# Substitutions in a nanobody directed at a phosphohistidine phosphatase

The target is a phosphohistidine phosphatase from Pleomorphomonas. The site comprises two helical segments, the acidic loop between them and a proline from further along the chain.

Target sequence: MPRLFILRHAKSPPAISGQKDFDRPLSERGRAAAPVIGRYMADEGYLPDLVLCSPSARTRETFDGVKPFLPERVAVDYVRELYEASLGAMLKVIVTHAEAAERLLVVGHNPSVHRLATTLPEDGDPAELARLGAKFPTASLAVIEFSRTWSEIEPGDGRLIAFVTPADLGGPAGD

Starting nanobody (VHH) sequence: QVQLQESGGGLVQAGGSLRLSCAASGNTFGTFLMGWYRQAPGKEREFVAAILRSGNAGYADSVKGRFTISRDNAKNTVYLQMNSLKPEDTAVYYCASGFPRYWGQGTQVTVSS

Folding the sequences together gives this model.
Amino acid sequence: MPRLFILRHAKSPPAISGQKDFDRPLSERGRAAAPVIGRYMADEGYLPDLVLCSPSARTRETFDGVKPFLPERVAVDYVRELYEASLGAMLKVIVTHAEAAERLLVVGHNPSVHRLATTLPEDGDPAELARLGAKFPTASLAVIEFSRTWSEIEPGDGRLIAFVTPADLGGPAGD
Amino acid sequence: QVQLQESGGGLVQAGGSLRLSCAASGNTFGTFLMGWYRQAPGKEREFVAAILRSGNAGYADSVKGRFTISRDNAKNTVYLQMNSLKPEDTAVYYCASGFPRYWGQGTQVTVSS
Repeated sequence: MPRLFILRHAKSPPAISGQKDFDRPLSERGRAAAPVIGRYMADEGYLPDLVLCSPSARTRETFDGVKPFLPERVAVDYVRELYEASLGAMLKVIVTHAEAAERLLVVGHNPSVHRLATTLPEDGDPAELARLGAKFPTASLAVIEFSRTWSEIEPGDGRLIAFVTPADLGGPAGD
Repeated sequence: QVQLQESGGGLVQAGGSLRLSCAASGNTFGTFLMGWYRQAPGKEREFVAAILRSGNAGYADSVKGRFTISRDNAKNTVYLQMNSLKPEDTAVYYCASGFPRYWGQGTQVTVSS
């Protein structure tokens, strides 16, 4: 059964003069939050066999903080279309790149990752679904399971398995 | 596309009960998840309860055991039975649909001590 792990990049400070948005790094709080989520993923067995990551500095740095807790040989693709992606673009990236993967991690940006996380599930714990709908803070993780293949997935096909923020785990609060 | 109409708010003594209703009309796509939220003066809106079309329900810790959410799918109506009310439950209660995407206008609940 396919599992989708959706991770929003950790906290990043505002761009300074002359800095491109693409190059904004994580803040110190963001760097502290990423390994908290990585450890949670390992502890729960939420282990991807493929990672699709936006190539921006903040998404790469977020994944760098998570990666030590994941299987050493996990495949990682840096996919430019995930940077500033619409929901439709993200779904297309997933369908195009998932191939034989059963457990897919997507590392991306709001509002698109929040929209992805709220569009796909129509089942799960109602309180967790409501909490997910309210906000998707930096370094938050959503875990969604499907009974269909990646190419067959439509809005509402998923079951929310977990939604966690760094704050839930005793880590730094996100935005 | 979804319009939500709350009713049933009012003034009640502490320890009392009140039942809120919310009728949904329009496109039923968003009604797979219906819920209640509340906002006390000077505070942020907070989650109270939510229910799936299946009848599976979830609650905030502060209301578990006292509040019951239910729904009538044929009428697209959700209910909140509030028992053992406390002054801390005083708030405007909002019906919500789908993550929530749609909000009602709210109904005042006042619990006097």

Numbering runs sequentially along each chain, without an antibody scheme. The site spans target His114 to Ala134, plus Pro155; every residue named with a lower number belongs to the binder. None of these binders has been made or assayed, and all structures and effects on binding are computed.

In the starting model, binder Leu33 of CDR1 and Ala50, Leu52 and Asn56 of CDR2 gather around target Pro126. Binder Phe32 lies against Glu122, framework Phe47 covers Ala127 and Ala130, and Phe99 of CDR3 bridges the two helices. Each variant is built on and compared with the reference, the best design so far, which is initially the starting nanobody.

1. Changing glutamine's place in the sequence begins in CDR3, with arginine 101 to glutamine, and predicted affinity increases. Neither side chain makes a lasting contact with the target, and binder Leu33 loses its packing against target Leu129, so the contacts do not explain the gain. This variant becomes the reference.

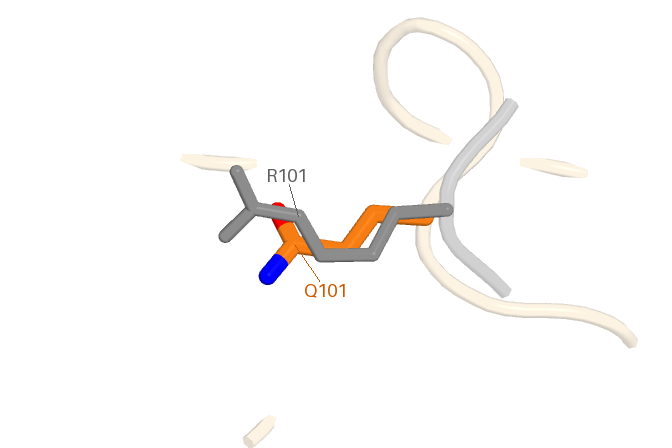
Arginine 101 to glutamine, with the old side chain gray and the new one orange; target residues, blue in close-ups, are too distant to appear here. Each close-up shows one of several predicted models, with close polar atoms joined by dashes; some don't hold up in repeat predictions, and the text doesn't count them.

2. With alanine 57 to tryptophan in CDR2 and phenylalanine 99 to leucine in CDR3, predicted affinity decreases. Trp57, like alanine, only grazes target Pro126. Leu99 keeps the contacts with target Thr118 and Leu129 but no longer reaches Gly133. Binder Gln101 now meets Gly133, and framework Tyr37 gains a hydrogen bond to the Ala130 backbone, but these additions apparently do not compensate. Neither substitution is kept.

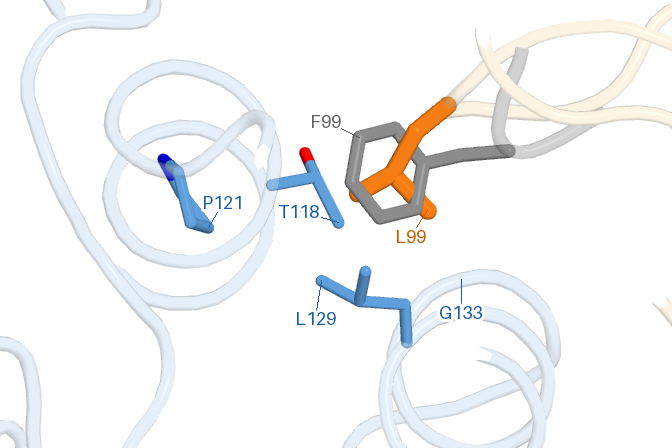
Phenylalanine 99 to leucine, beside target Thr118, Pro121, Leu129 and Gly133.

3. Phenylalanine 32 to leucine in CDR1, together with phenylalanine 99 to methionine, is expected to reduce affinity. The flexible methionine retains the ring's contacts and adds target Leu132, whereas Leu32 loses contact with Glu122. Removal of the aromatic face at position 32 is a plausible cause, although the two effects cannot be separated. The reference stands.

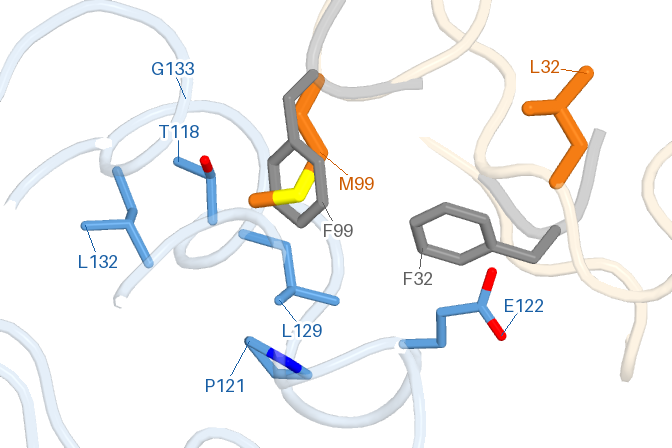
Phenylalanine 32 to leucine and phenylalanine 99 to methionine, with target Thr118, Glu122, Leu129, Leu132 and Gly133.

4. When CDR2 receives alanine 50 to tyrosine, leucine 52 to arginine and alanine 57 to methionine, the modelled interface deteriorates severely. All three original residues lie against or near target Pro126, and the variant cannot be placed reliably on the target. Larger side chains may crowd the rigid proline ring. All three are discarded.

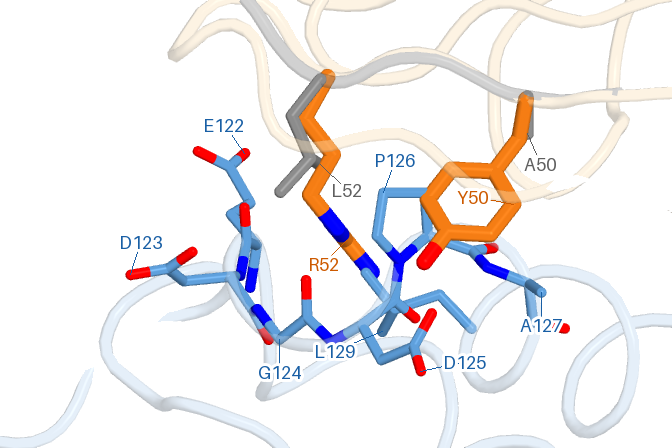
Alanine 50 to tyrosine and leucine 52 to arginine, overlaid on the reference pose near target Glu122 through Ala127 and Leu129.

5. The variant combining glycine 58 to alanine and tyrosine 59 to aspartate, both in CDR2, is expected to be a much weaker binder and is set aside. Ala58 sits more firmly against target Pro126 and Ala127 than glycine does, and binder Leu33 regains Leu129, while Asp59 loses the tyrosine's faint contact with Ala127. The cost may lie in restricting the backbone at the glycine, or in bringing a carboxylate toward an acidic loop.

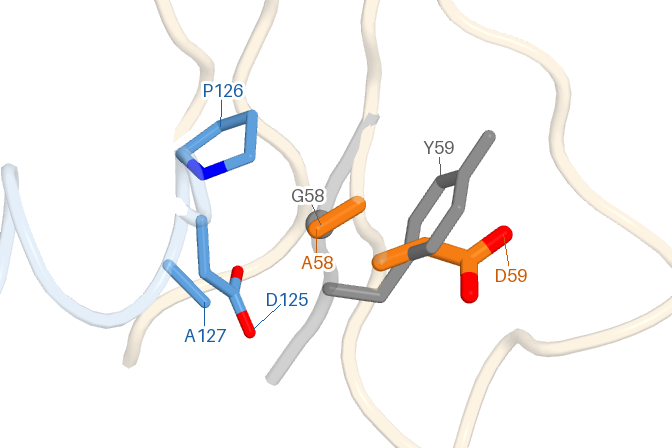
Glycine 58 to alanine and tyrosine 59 to aspartate, with target Asp125, Pro126 and Ala127.

6. Alanine 57 to tyrosine, on its own, is expected to reduce affinity greatly. Either residue merely brushes target Pro126, and binder Leu33 again picks up Leu129. These contacts leave the loss unexplained, as does size alone, since variant 2 carries the larger tryptophan and suffers less. Ala57 stays.

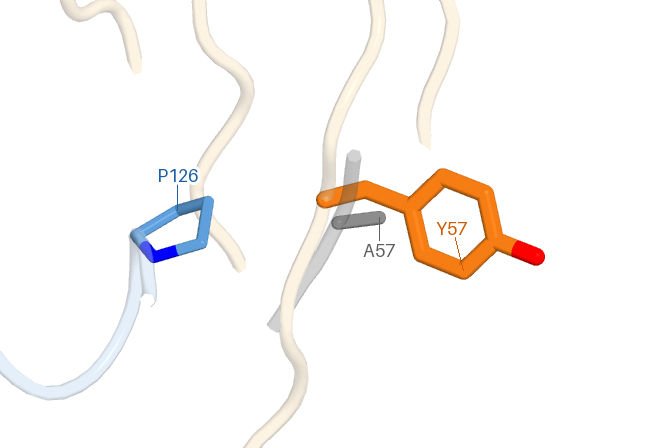
Alanine 57 to tyrosine, next to target Pro126.

7. On changing leucine 52 to tyrosine, predicted affinity decreases sharply. The leucine rests on target Pro126, but with tyrosine no dependable binding geometry emerges. Together with variant 4, this suggests that there is little room here for a long or bulky side chain. The reference is unchanged.

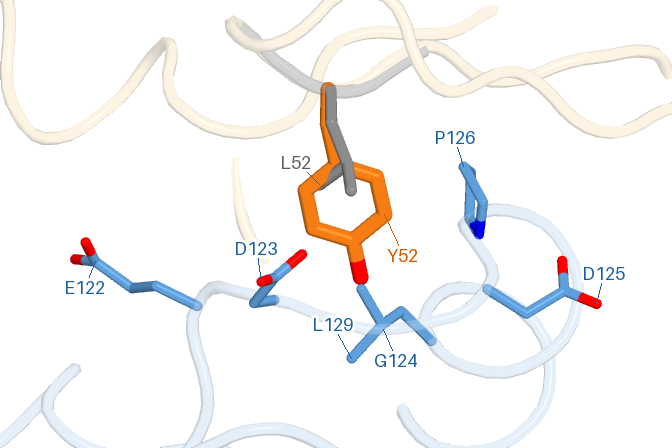
Leucine 52 to tyrosine, overlaid on the reference pose near target Glu122 through Pro126 and Leu129.

8. Phenylalanine 29 to histidine and leucine 33 to valine, both in CDR1, make the modelled interface deteriorate markedly. His29 loses a marginal contact with target Glu122, and the shorter Val33 fails to reach Pro126. Target Leu129 also trades its contact with binder Phe99 for one with Leu52. Poorer nonpolar packing may be responsible, and the pair is dropped.

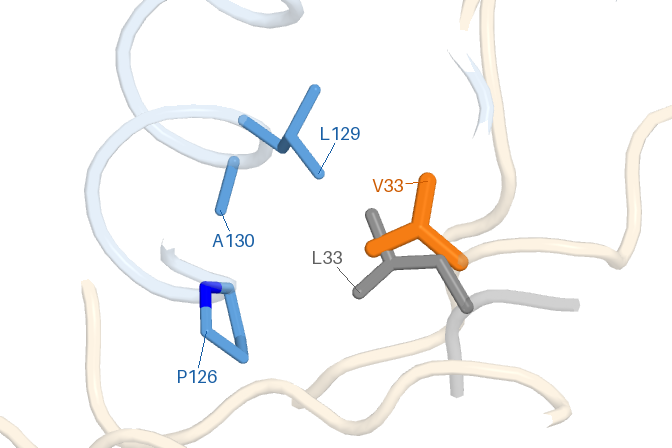
Leucine 33 to valine, with target Pro126, Leu129 and Ala130.

9. Leucine 52 to isoleucine with asparagine 56 to lysine is expected to enhance affinity. Both CDR2 positions remain against target Pro126, Ile52 also reaches Asp123, and binder Leu33 recovers Leu129. Isoleucine changes shape without adding bulk, and lysine brings positive charge toward the acidic loop; either could account for the gain. Both enter the reference, alongside Gln101.

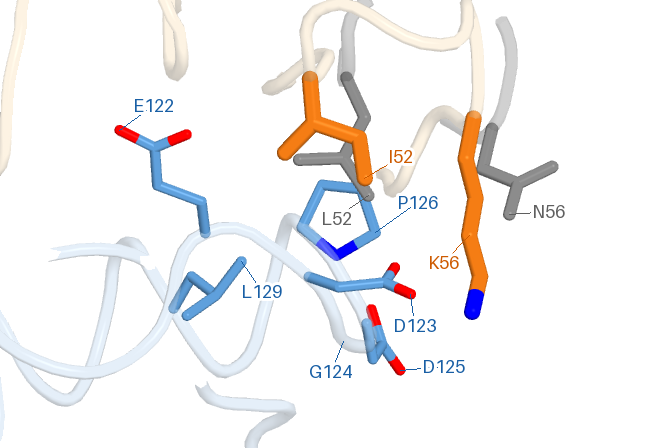
Leucine 52 to isoleucine and asparagine 56 to lysine, with target Glu122 through Pro126 and Leu129.

10. Combining phenylalanine 29 to leucine, leucine 33 to tyrosine and alanine 57 to aspartate is expected to give a far weaker binder. In the reference, Leu33 fits against target Pro126 and Leu129, while the other two residues touch the target only lightly. The variant's placement is too uncertain to assign contacts. Crowding by Tyr33 and repulsion between Asp57 and the acidic loop are both possible, and nothing is carried forward.

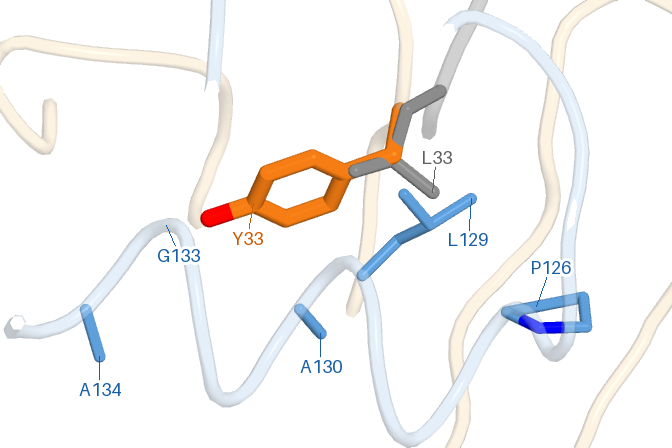
Leucine 33 to tyrosine, with target Pro126, Leu129, Ala130, Gly133 and Ala134.

11. With phenylalanine 32 to tyrosine, phenylalanine 99 to alanine and glutamine 101 to phenylalanine, the modelled interface improves. Tyr32 stays against target Glu122, adds packing with Pro121 and forms hydrogen bonds to the backbone of Thr118 and Pro121. Ala99 retains only Thr118. Phe101, unlike the glutamine, lies across target Ala130, Gly133 and Ala134, whose small size leaves room for a ring, and forms a main-chain hydrogen bond with Gly133. Elsewhere, binder Phe29 gains Thr119 and Pro155, and Tyr37 bonds to the Ala130 backbone. Shrinking residue 99 may let CDR3 settle differently on the helix. All three substitutions pass into the reference.

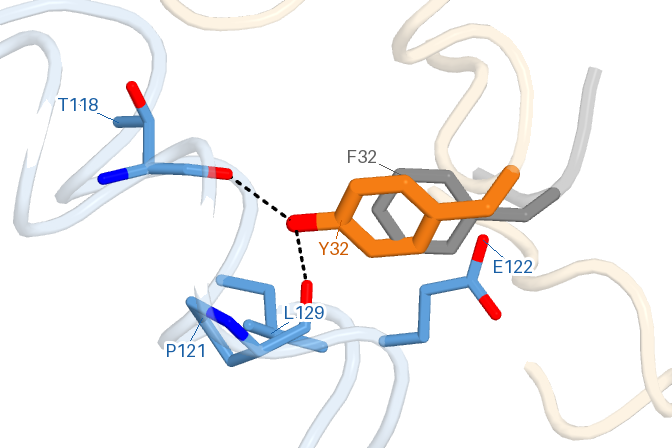
Phenylalanine 32 to tyrosine, with target Thr118, Pro121, Glu122 and Leu129.

12. Returning tyrosine 32 to phenylalanine decreases predicted affinity. The ring still meets target Glu122, but the backbone hydrogen bonds and the packing with Pro121 disappear, and binder Phe29 loses Thr119. Because only a hydroxyl group is removed, this variant isolates its contribution, which probably comes from anchoring CDR1 to the target backbone. Tyr32 is retained.

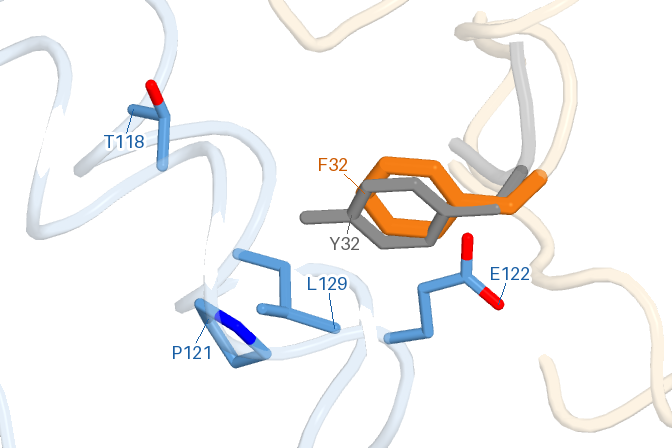
Tyrosine 32 to phenylalanine, with target Thr118, Pro121, Glu122 and Leu129.

13. Arginine 53 to glycine and glycine 58 to leucine in CDR2, with phenylalanine 101 to histidine, are expected to reduce affinity steeply. The substitutions remove a salt bridge from Arg53 to target Glu122, add bulk beside Pro126 and offer a more polar ring to the patch around Gly133. Any of these could matter, and the model yields no trustworthy complex to distinguish them. The reference stands.

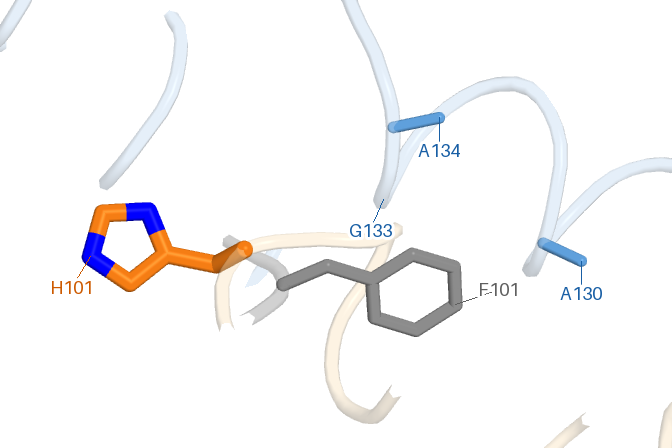
Phenylalanine 101 to histidine, overlaid on the reference pose beside target Ala130, Gly133 and Ala134.

14. For leucine 33 to histidine with glycine 58 to alanine, predicted affinity decreases greatly. His33 keeps target Leu129 and forms a hydrogen bond to the Pro121 backbone, while Ala58 presses against Pro126 and Ala127. However, binder Tyr32 loses its hold on Pro121, and Lys56 loses the salt bridge to Asp123 that it makes in the current reference. The new contacts appear to displace more valuable ones, and neither substitution is kept.

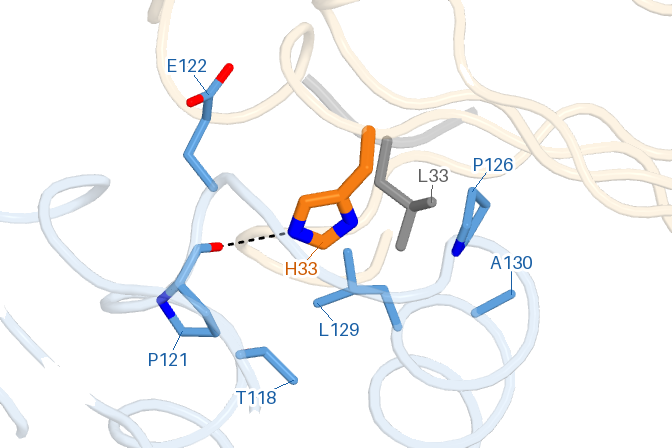
Leucine 33 to histidine, with target Thr118, Pro121, Glu122, Pro126, Leu129 and Ala130.

15. The variant with isoleucine 52 to valine, lysine 56 to valine and alanine 99 to leucine is expected to be a much weaker binder. Ile52 only skims the target in this reference, as does its replacement. Val56 preserves packing with target Pro126 but gives up the lysine's salt bridge to Asp123 and hydrogen bond to the Gly124 backbone. Leu99 contacts just Thr118, as alanine does, while binder Phe29 and Tyr32 lose packing with Thr119 and Pro121, respectively. Lost polar contacts and a disturbed CDR1 may both contribute, and the variant is discarded.

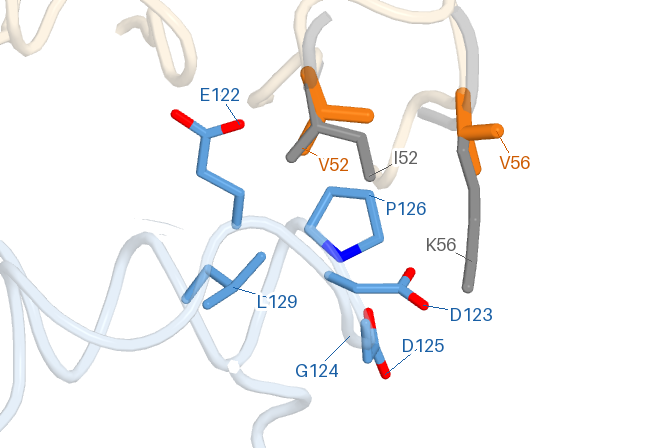
Isoleucine 52 to valine and lysine 56 to valine, with target Glu122 through Pro126 and Leu129.

The best design overall is variant 11, which is expected to be a far stronger binder than the starting nanobody and has a confidently modelled interface. It differs from the start by Tyr32, Ile52, Lys56, Ala99 and Phe101.

Final sequence: QVQLQESGGGLVQAGGSLRLSCAASGNTFGTYLMGWYRQAPGKEREFVAAIIRSGKAGYADSVKGRFTISRDNAKNTVYLQMNSLKPEDTAVYYCASGAPFYWGQGTQVTVSS

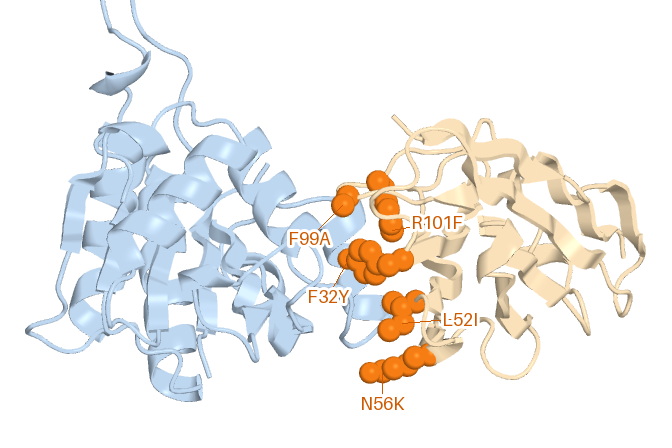
The final complex, with the target pale blue, the binder pale orange and the side chains that differ from the start as orange spheres.

Against the target's helices, the predictions favor nonpolar surfaces supported by hydrogen bonds to the backbone. Binder Phe47, Phe101 and Trp103 cover the small residues from Ala127 to Ala134, with Tyr37 bonded to Ala130 and Leu33 against Leu129. On the other helix, Pro100 meets His114 and Arg115, and Phe29 meets Thr119 and nearby Pro155. Tyrosine at position 32 has the most direct support; a small residue at 99 and an aromatic one at 101 are favored as part of the same combination. At the acidic loop, the preferred model pairs Arg53 with Glu122 and Lys56 with Asp123, and keeps compact aliphatic residues at 50 and 52 near Pro126.

The predictions disfavor tyrosine at 52 or 57. They also disfavor every variant that replaces Leu33 or Gly58, although those changes always accompany others. Added contacts are best avoided when they come at the expense of the Tyr32 hydrogen bonds or the salt bridges to the loop.